Mutating a nanobody against a DUF4242 domain-containing protein

The target is the DUF4242 domain-containing protein from Arenimonas sp. SCN 70-307.

Target sequence: MPQYLIEREIPGAGSMSGEQLRDASRHSNDVLAQLGPEIQWVHSYVAGDKIYCVYNAPSEDLIRSHAEKSGFPANRITPVSAVINPATAK

Starting nanobody, numbered sequentially rather than by an antibody scheme: QVQLVESGGGLVQAGDSLRLSCAASGRTDSIYWMGWFRQAPGKERERVASIFVILDFTDYADSVKGRFTISRDNAKRTLYLQMNTLKPEDTAVYYCAAKGPRGLEYWGQGTQVTVSS

A model of the two together, with the target as the first chain:
């Protein structure tokens, strides 16, 4: 299944509290449940004025549908070519 | 098609309060972010306060934390900026802004706030 990196411009994102992050996550999960099992949220990084999301989905269209239904922006959607880590050196 | 109109600016003295309003009209149901910016003469426009509509997450520039409060009235389609303990350095044109889907940005024409010492 294709994987995508989504950049979301949210001023002040890195200052969100744990409660705010929980609320955002719950809201995202509610929208994902409406869209069905083909779109999967892997994880996100919240830093500075952005949230960087990693999703598995069959196409960009479903990622944009999630953005539109949730109200989260999807400013840039980039297909992930590879994921590397220290074990990749082996 | 979103239109934003600011009001509530004026001339005040240091220590005073002002409340700015931003009336939004048109297709506002897709707006996910709103905020206030300001631009002083000879300076770049800076974000003052913002609100993320879905979560009501607010964020403030350090220079206004504790003095300014952003809020909105969804029923009236109005964004507010309550400005307390005003200082001469708060003098600027204040702009209301909103963001919609696909990178659309909307801006008001601005309202002048002048704080005299």

Every structure and outcome here is a computer prediction, and none comes from an experiment.

Does Y32A compromise predicted binding? The binder's Y32, in CDR1, rests against target P73. No, predicted binding is about the same, and the starting sequence remains the working design. Alanine only grazes target G71, while binder K99 gains a salt bridge to target E9 and binder P101 a backbone hydrogen bond to target A74. Either the ring contributes little or these gains offset its loss.

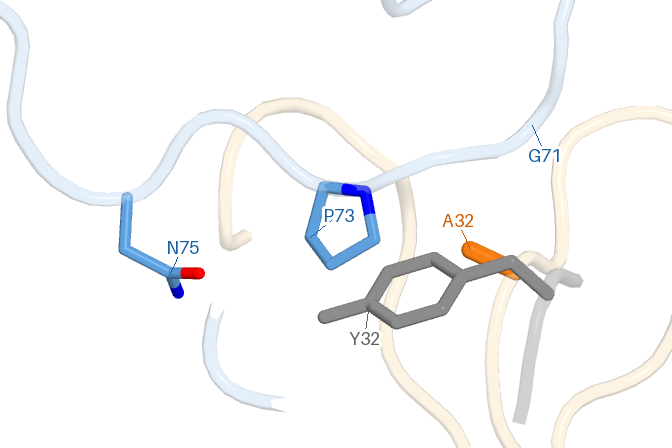
Y32A near target G71, P73 and N75, with the old side chain in gray, the new one in orange and target residues in blue. Only one of the repeated predictions is pictured each time, with dashes for its possible hydrogen bonds; the text follows the consensus of the predictions, so the two can differ.

Is F52L a neutral change? Binder F52, in CDR2, lies against target I10, F72 and P73. No, it is predicted to be highly beneficial, and this mutant becomes the working design. Leucine keeps I10 and F72 but leaves P73, and binder F57 now reaches I10 too. A smaller, more flexible hydrophobic side chain probably lets the loop settle better on this nonpolar patch.

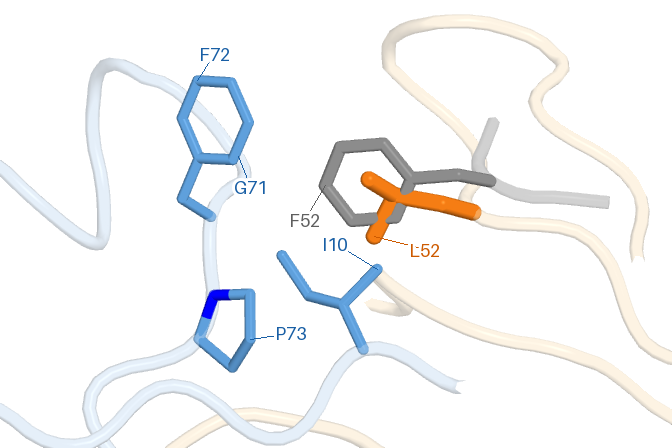
F52L beside target I10, F72 and P73.

With Y32I+L55K, is binding tightened or loosened? Binder Y32 touches target P73, and L55, in CDR2, covers target D23, A24 and F72. It is greatly loosened in the prediction, and the pair is dropped. No reliable pose emerges, so there are no new contacts to read. A charged lysine may be unwelcome against A24 and F72, despite the acidic D23 nearby, but neither mutation is tested alone.

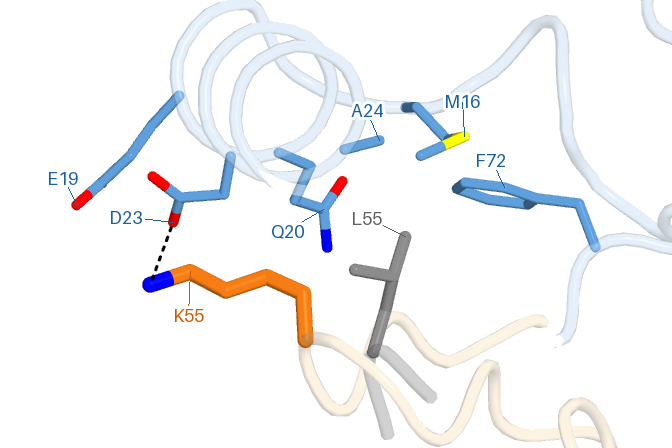
L55K and the surrounding target residues, including D23, A24 and F72.

Could I54L weaken the interaction? Binder I54, in CDR2, sits against target H27 and F72. Yes, it is expected to weaken it severely, so isoleucine stays. Leucine meets target G71 instead, and the pose shifts. Binder F57 loses target I10 and binder D59 loses target P11 and G12, which new hydrogen bonds to target E9 and Q20 apparently cannot repay. Isoleucine branches closer to the backbone than leucine, and that shape may hold the loop in register.

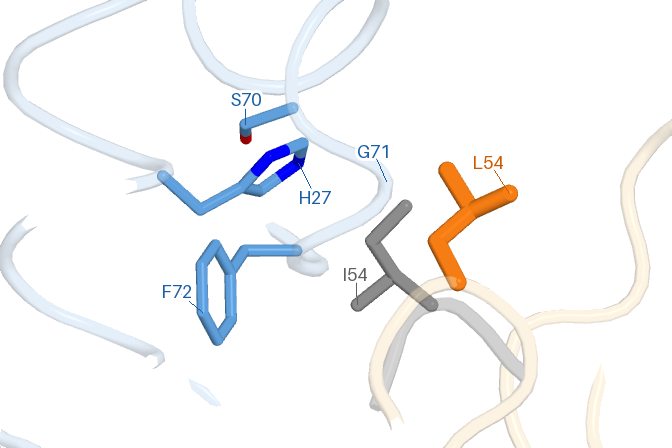
I54L near target H27, G71 and F72.

After Y32N, does the nanobody bind more or less avidly? The tyrosine being replaced leans on target P73. Apparently neither, as predicted binding barely moves, and the working design is kept. Asparagine lies against target G71 instead. Together with the alanine result, this suggests that position 32 does not need an aromatic ring.

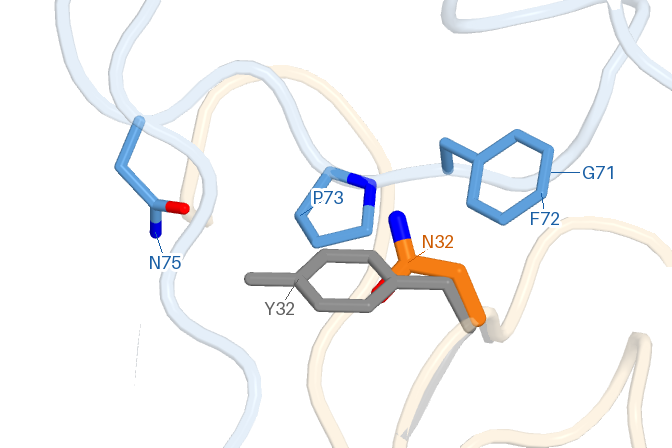
Y32N beside target G71, F72 and P73.

Is the W33I mutant a stronger binder than the working design? Binder W33, in CDR1, only brushes target P11. Yes, it is predicted to be stronger, and it becomes the working design. Isoleucine makes light contact with target E9, I10, P11 and P73. Such faint contacts hardly explain the gain, though removing a bulky, little-used ring may ease the fit.

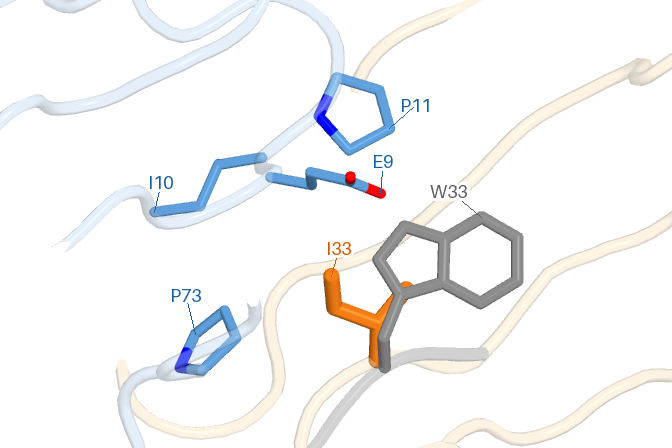
W33I facing target E9, I10, P11 and P73.

Does G100T compromise binding? Binder G100, in CDR3, has no lasting contact with the target. Yes, predicted binding suffers, and glycine is retained. Threonine makes no lasting contact either. Binder Y32 gains a hydrogen bond to the backbone of target E9 and binder I33 settles on target P11, but binder L52 loses target F72. The effect seems indirect, perhaps because the loop needs glycine's backbone freedom.

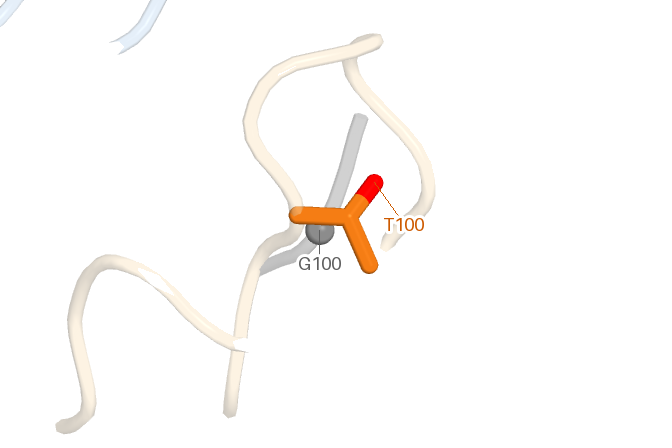
G100T, with no target residue close enough to be drawn.

Is P101S a neutral change? Binder P101, in CDR3, just skims target E68 in this design. Yes, it is neutral in the prediction, and the working design stands. Serine finds no steady partner on the target. There is little contact to lose, and the loop seems to manage without proline's rigidity.

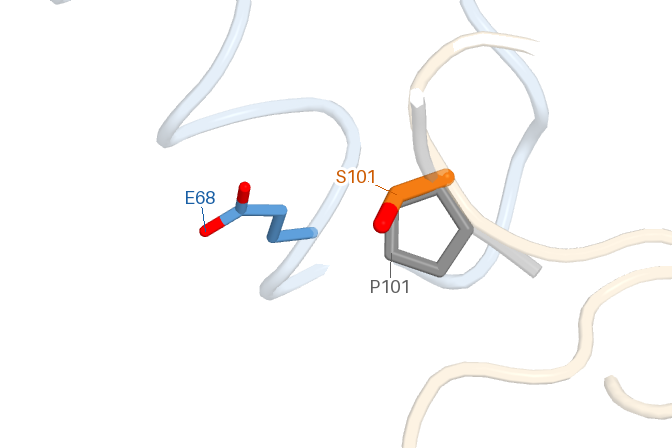
P101S near target E68.

With Y32V+L55I, is binding tightened or loosened? Binder Y32 now lies along target G71, F72 and P73, and L55 against target D23, A24 and F72. It is tightened, by the look of the prediction, and both mutations enter the working design. Valine keeps the tyrosine's partners, while isoleucine keeps D23 and A24 but leaves F72. Binder I33 gains target I10, binder P101 forms a backbone hydrogen bond with target A74, and binder R102 lies against target R64. Compact hydrophobic side chains may seat the loops better, though neither mutation can be credited separately.

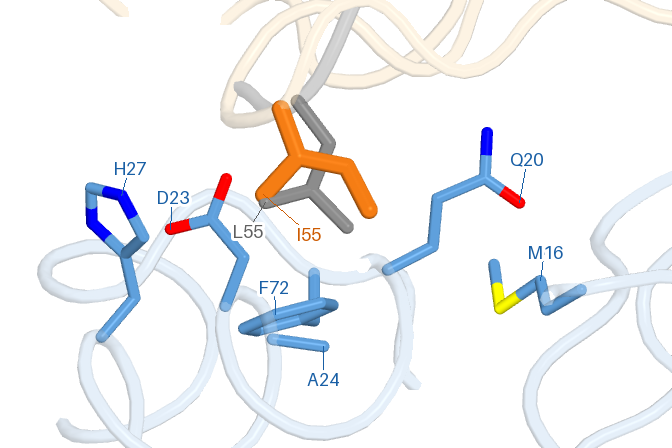
L55I among target D23, A24, H27 and F72.

Could L52I weaken the interaction? Binder L52 nestles against target I10 and F72. Yes, the predicted weakening is large, and leucine stays. Isoleucine touches the same residues, while binder I55 gains F72 and binder I33 loses I10. These small changes do not account for so large a drop. Branching next to the backbone may distort the fit, which would make shape as important here as hydrophobicity.

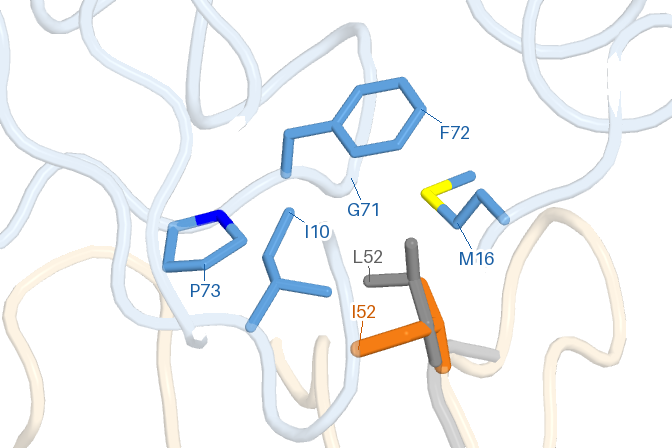
L52I beside target I10, F72 and P73.

After F57I+D59N, does the nanobody bind more or less avidly? In CDR2, binder F57 spans target I10, G12, M16 and Q20, and D59 touches target P11 and G12. It is predicted to bind far less avidly, and the pair is discarded. Isoleucine keeps the ring's partners, but asparagine holds only P11. Binder I33 loses target I10, and binder I55 loses target D23. A flat ring may cover the surface around G12 better, although removing the aspartate could also matter.

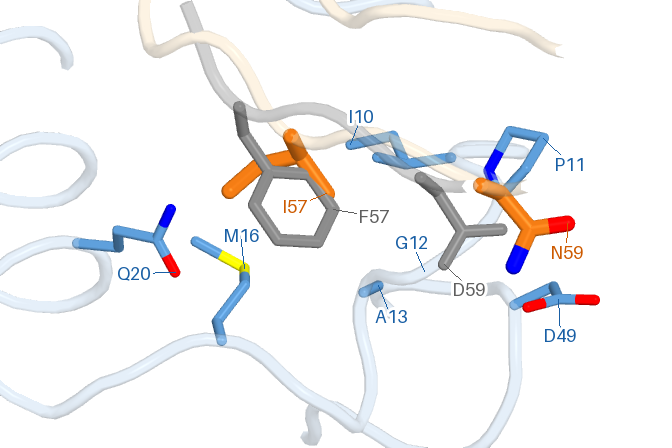
F57I+D59N near target I10, P11, G12, M16 and Q20.

Is the L104N mutant a stronger binder than the working design? Binder L104, in CDR3, makes no consistent contact with the target. No, the two are predicted to be about equivalent, so leucine is kept. Asparagine also stays clear of the target, which probably explains why a polar side chain is tolerated.

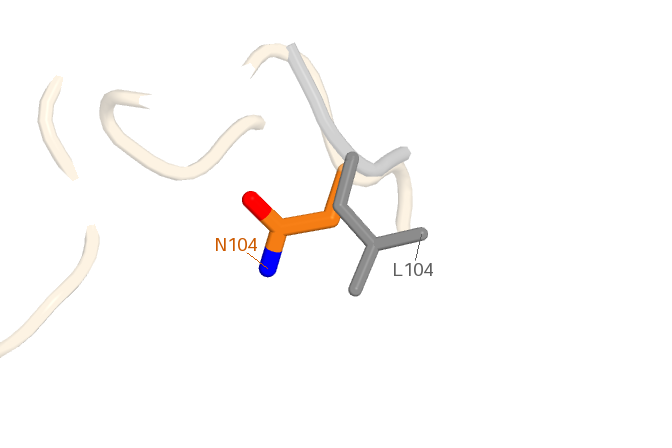
L104N, with no target residue near enough to appear.

Does F57N+P101Y compromise binding? Binder F57 covers target I10, G12, M16 and Q20, while P101 now rests on target A67 and E68 and hydrogen bonds to A74 through the backbone. Yes, predicted binding is badly compromised, and neither mutation is kept. Tyrosine preserves the proline's contacts. Asparagine touches M16 and hydrogen bonds to Q20 but gives up I10 and G12, and binder I33 also loses I10. Lost nonpolar coverage at 57 is the likelier cause, though tyrosine's bulk cannot be ruled out.

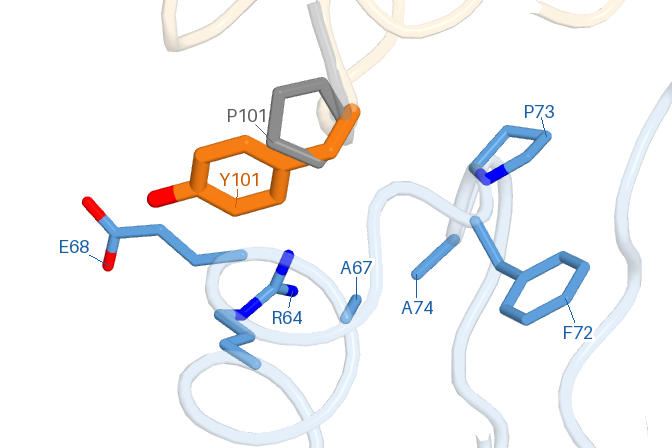
P101Y beside target A67, E68 and A74.

Is L52I+D59N a neutral change? Binder L52 contacts target I10 and F72, and D59 contacts target P11 and G12. No, it is predicted to be very detrimental, and the working design is unchanged. Isoleucine keeps both partners, asparagine loses G12, and binder I33 again loses I10. L52I alone already causes a large drop, so this mutant says little about D59N except that it offers no rescue.

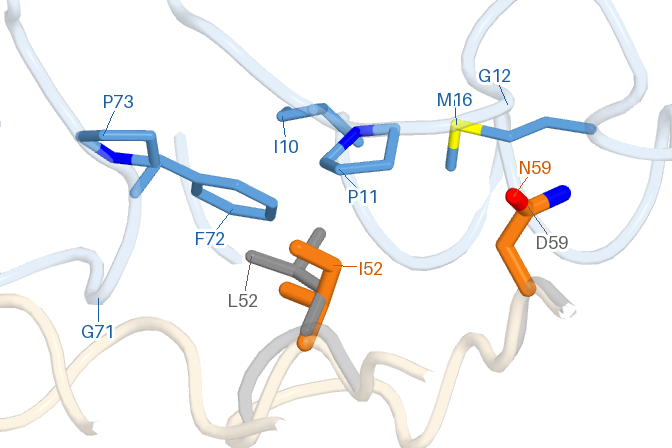
L52I+D59N near target I10, P11, G12 and F72.

With P101A, is binding tightened or loosened? Binder P101 lies on target A67 and E68, with its backbone bonded to target A74. Seemingly neither, according to the prediction, and proline stays. Alanine keeps all these contacts, and binder R102 adds packing against E68. A bond between backbones needs no particular side chain, which may explain the tolerance.

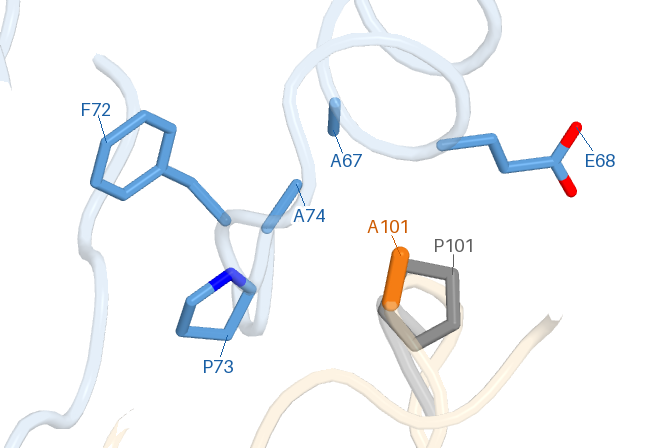
P101A beside target A67, E68 and A74.

Could F57I+G103D weaken the interaction? Binder F57 lies across target I10, G12, M16 and Q20, and G103, in CDR3, is in faint contact with target N75. Yes, a large weakening is expected, and the pair is set aside. Isoleucine keeps the same partners and aspartate hydrogen bonds to N75. However, binder V32, I33 and R47 lose target G71, I10 and P11 respectively, and binder D59 comes near the like-charged target D49. Every mutant lacking F57 fares much worse, which points to the ring, but each carries a second mutation.

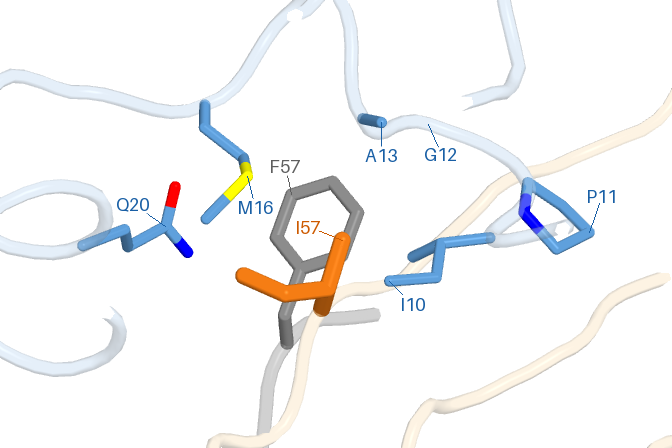
F57I near target I10, G12, M16 and Q20.

After L52P, does the nanobody bind more or less avidly? The leucine being replaced sits against target I10 and F72. The prediction is far less avidly, and leucine is retained. No dependable pose is found. Proline has a shorter reach, lacks a backbone NH and restricts the chain, so it probably disturbs both the packing and the shape of CDR2.

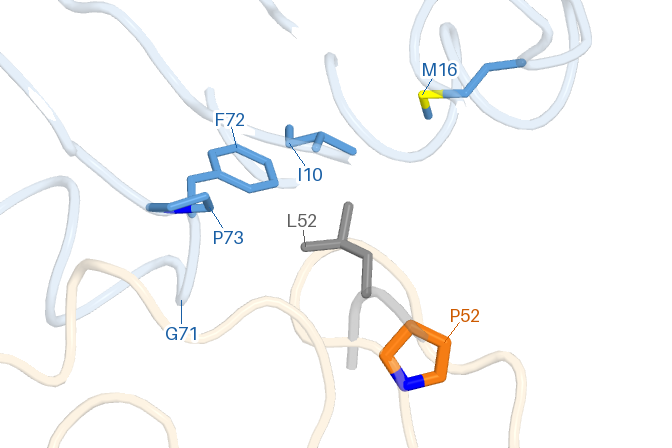
L52P with nearby target I10, F72 and P73.

The best design overall carries Y32V+W33I+F52L+L55I. It is predicted to bind far better than the starting nanobody, and its interface is modelled with confidence.

Final sequence: QVQLVESGGGLVQAGDSLRLSCAASGRTDSIVIMGWFRQAPGKERERVASILVIIDFTDYADSVKGRFTISRDNAKRTLYLQMNTLKPEDTAVYYCAAKGPRGLEYWGQGTQVTVSS

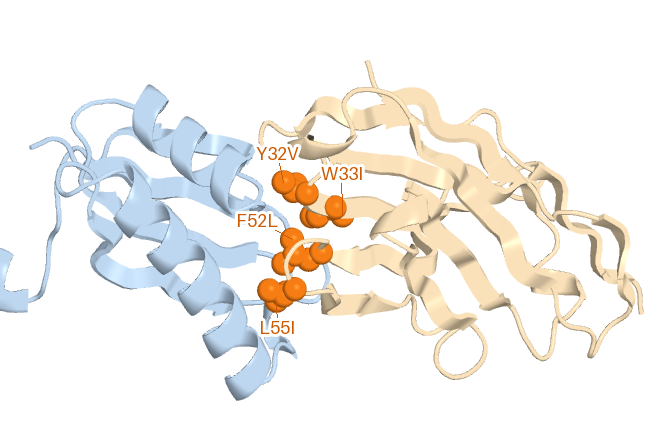
The whole final complex, with the target in pale blue, the binder in pale orange and the side chains that differ from the start as orange spheres.

The predictions favor a binder that covers the nonpolar surface around target I10 and F72 with precisely shaped hydrophobic side chains, mostly from CDR2. They favor leucine at binder position 52, against I10 and F72, and isoleucine at 54, against target H27 and F72. Phenylalanine at 57, across target I10, G12, M16 and Q20, looks worth keeping, although it is never changed alone. In CDR1, isoleucine suits position 33 better than tryptophan. Valine at 32, on target G71 to P73, and isoleucine at 55, on target D23 and A24, are favored as a pair.

Around this core, binder D59 and framework R47 touch target P11, binder R102 forms a salt bridge with target E68, and the backbone at binder position 101 bonds to target A74. What each of these contributes is not isolated. Position 101 accepts alanine or serine and 104 accepts asparagine, with no predicted gain, while glycine is preferred to threonine at 100.

The predictions argue against exchanging leucine and isoleucine at 52 or 54, against proline at 52 and, less certainly, against lysine at 55 or losing the ring at 57. New hydrogen bonds do not rescue the mutants that give up packing on target I10 or F72, so the fit on that patch appears to come first.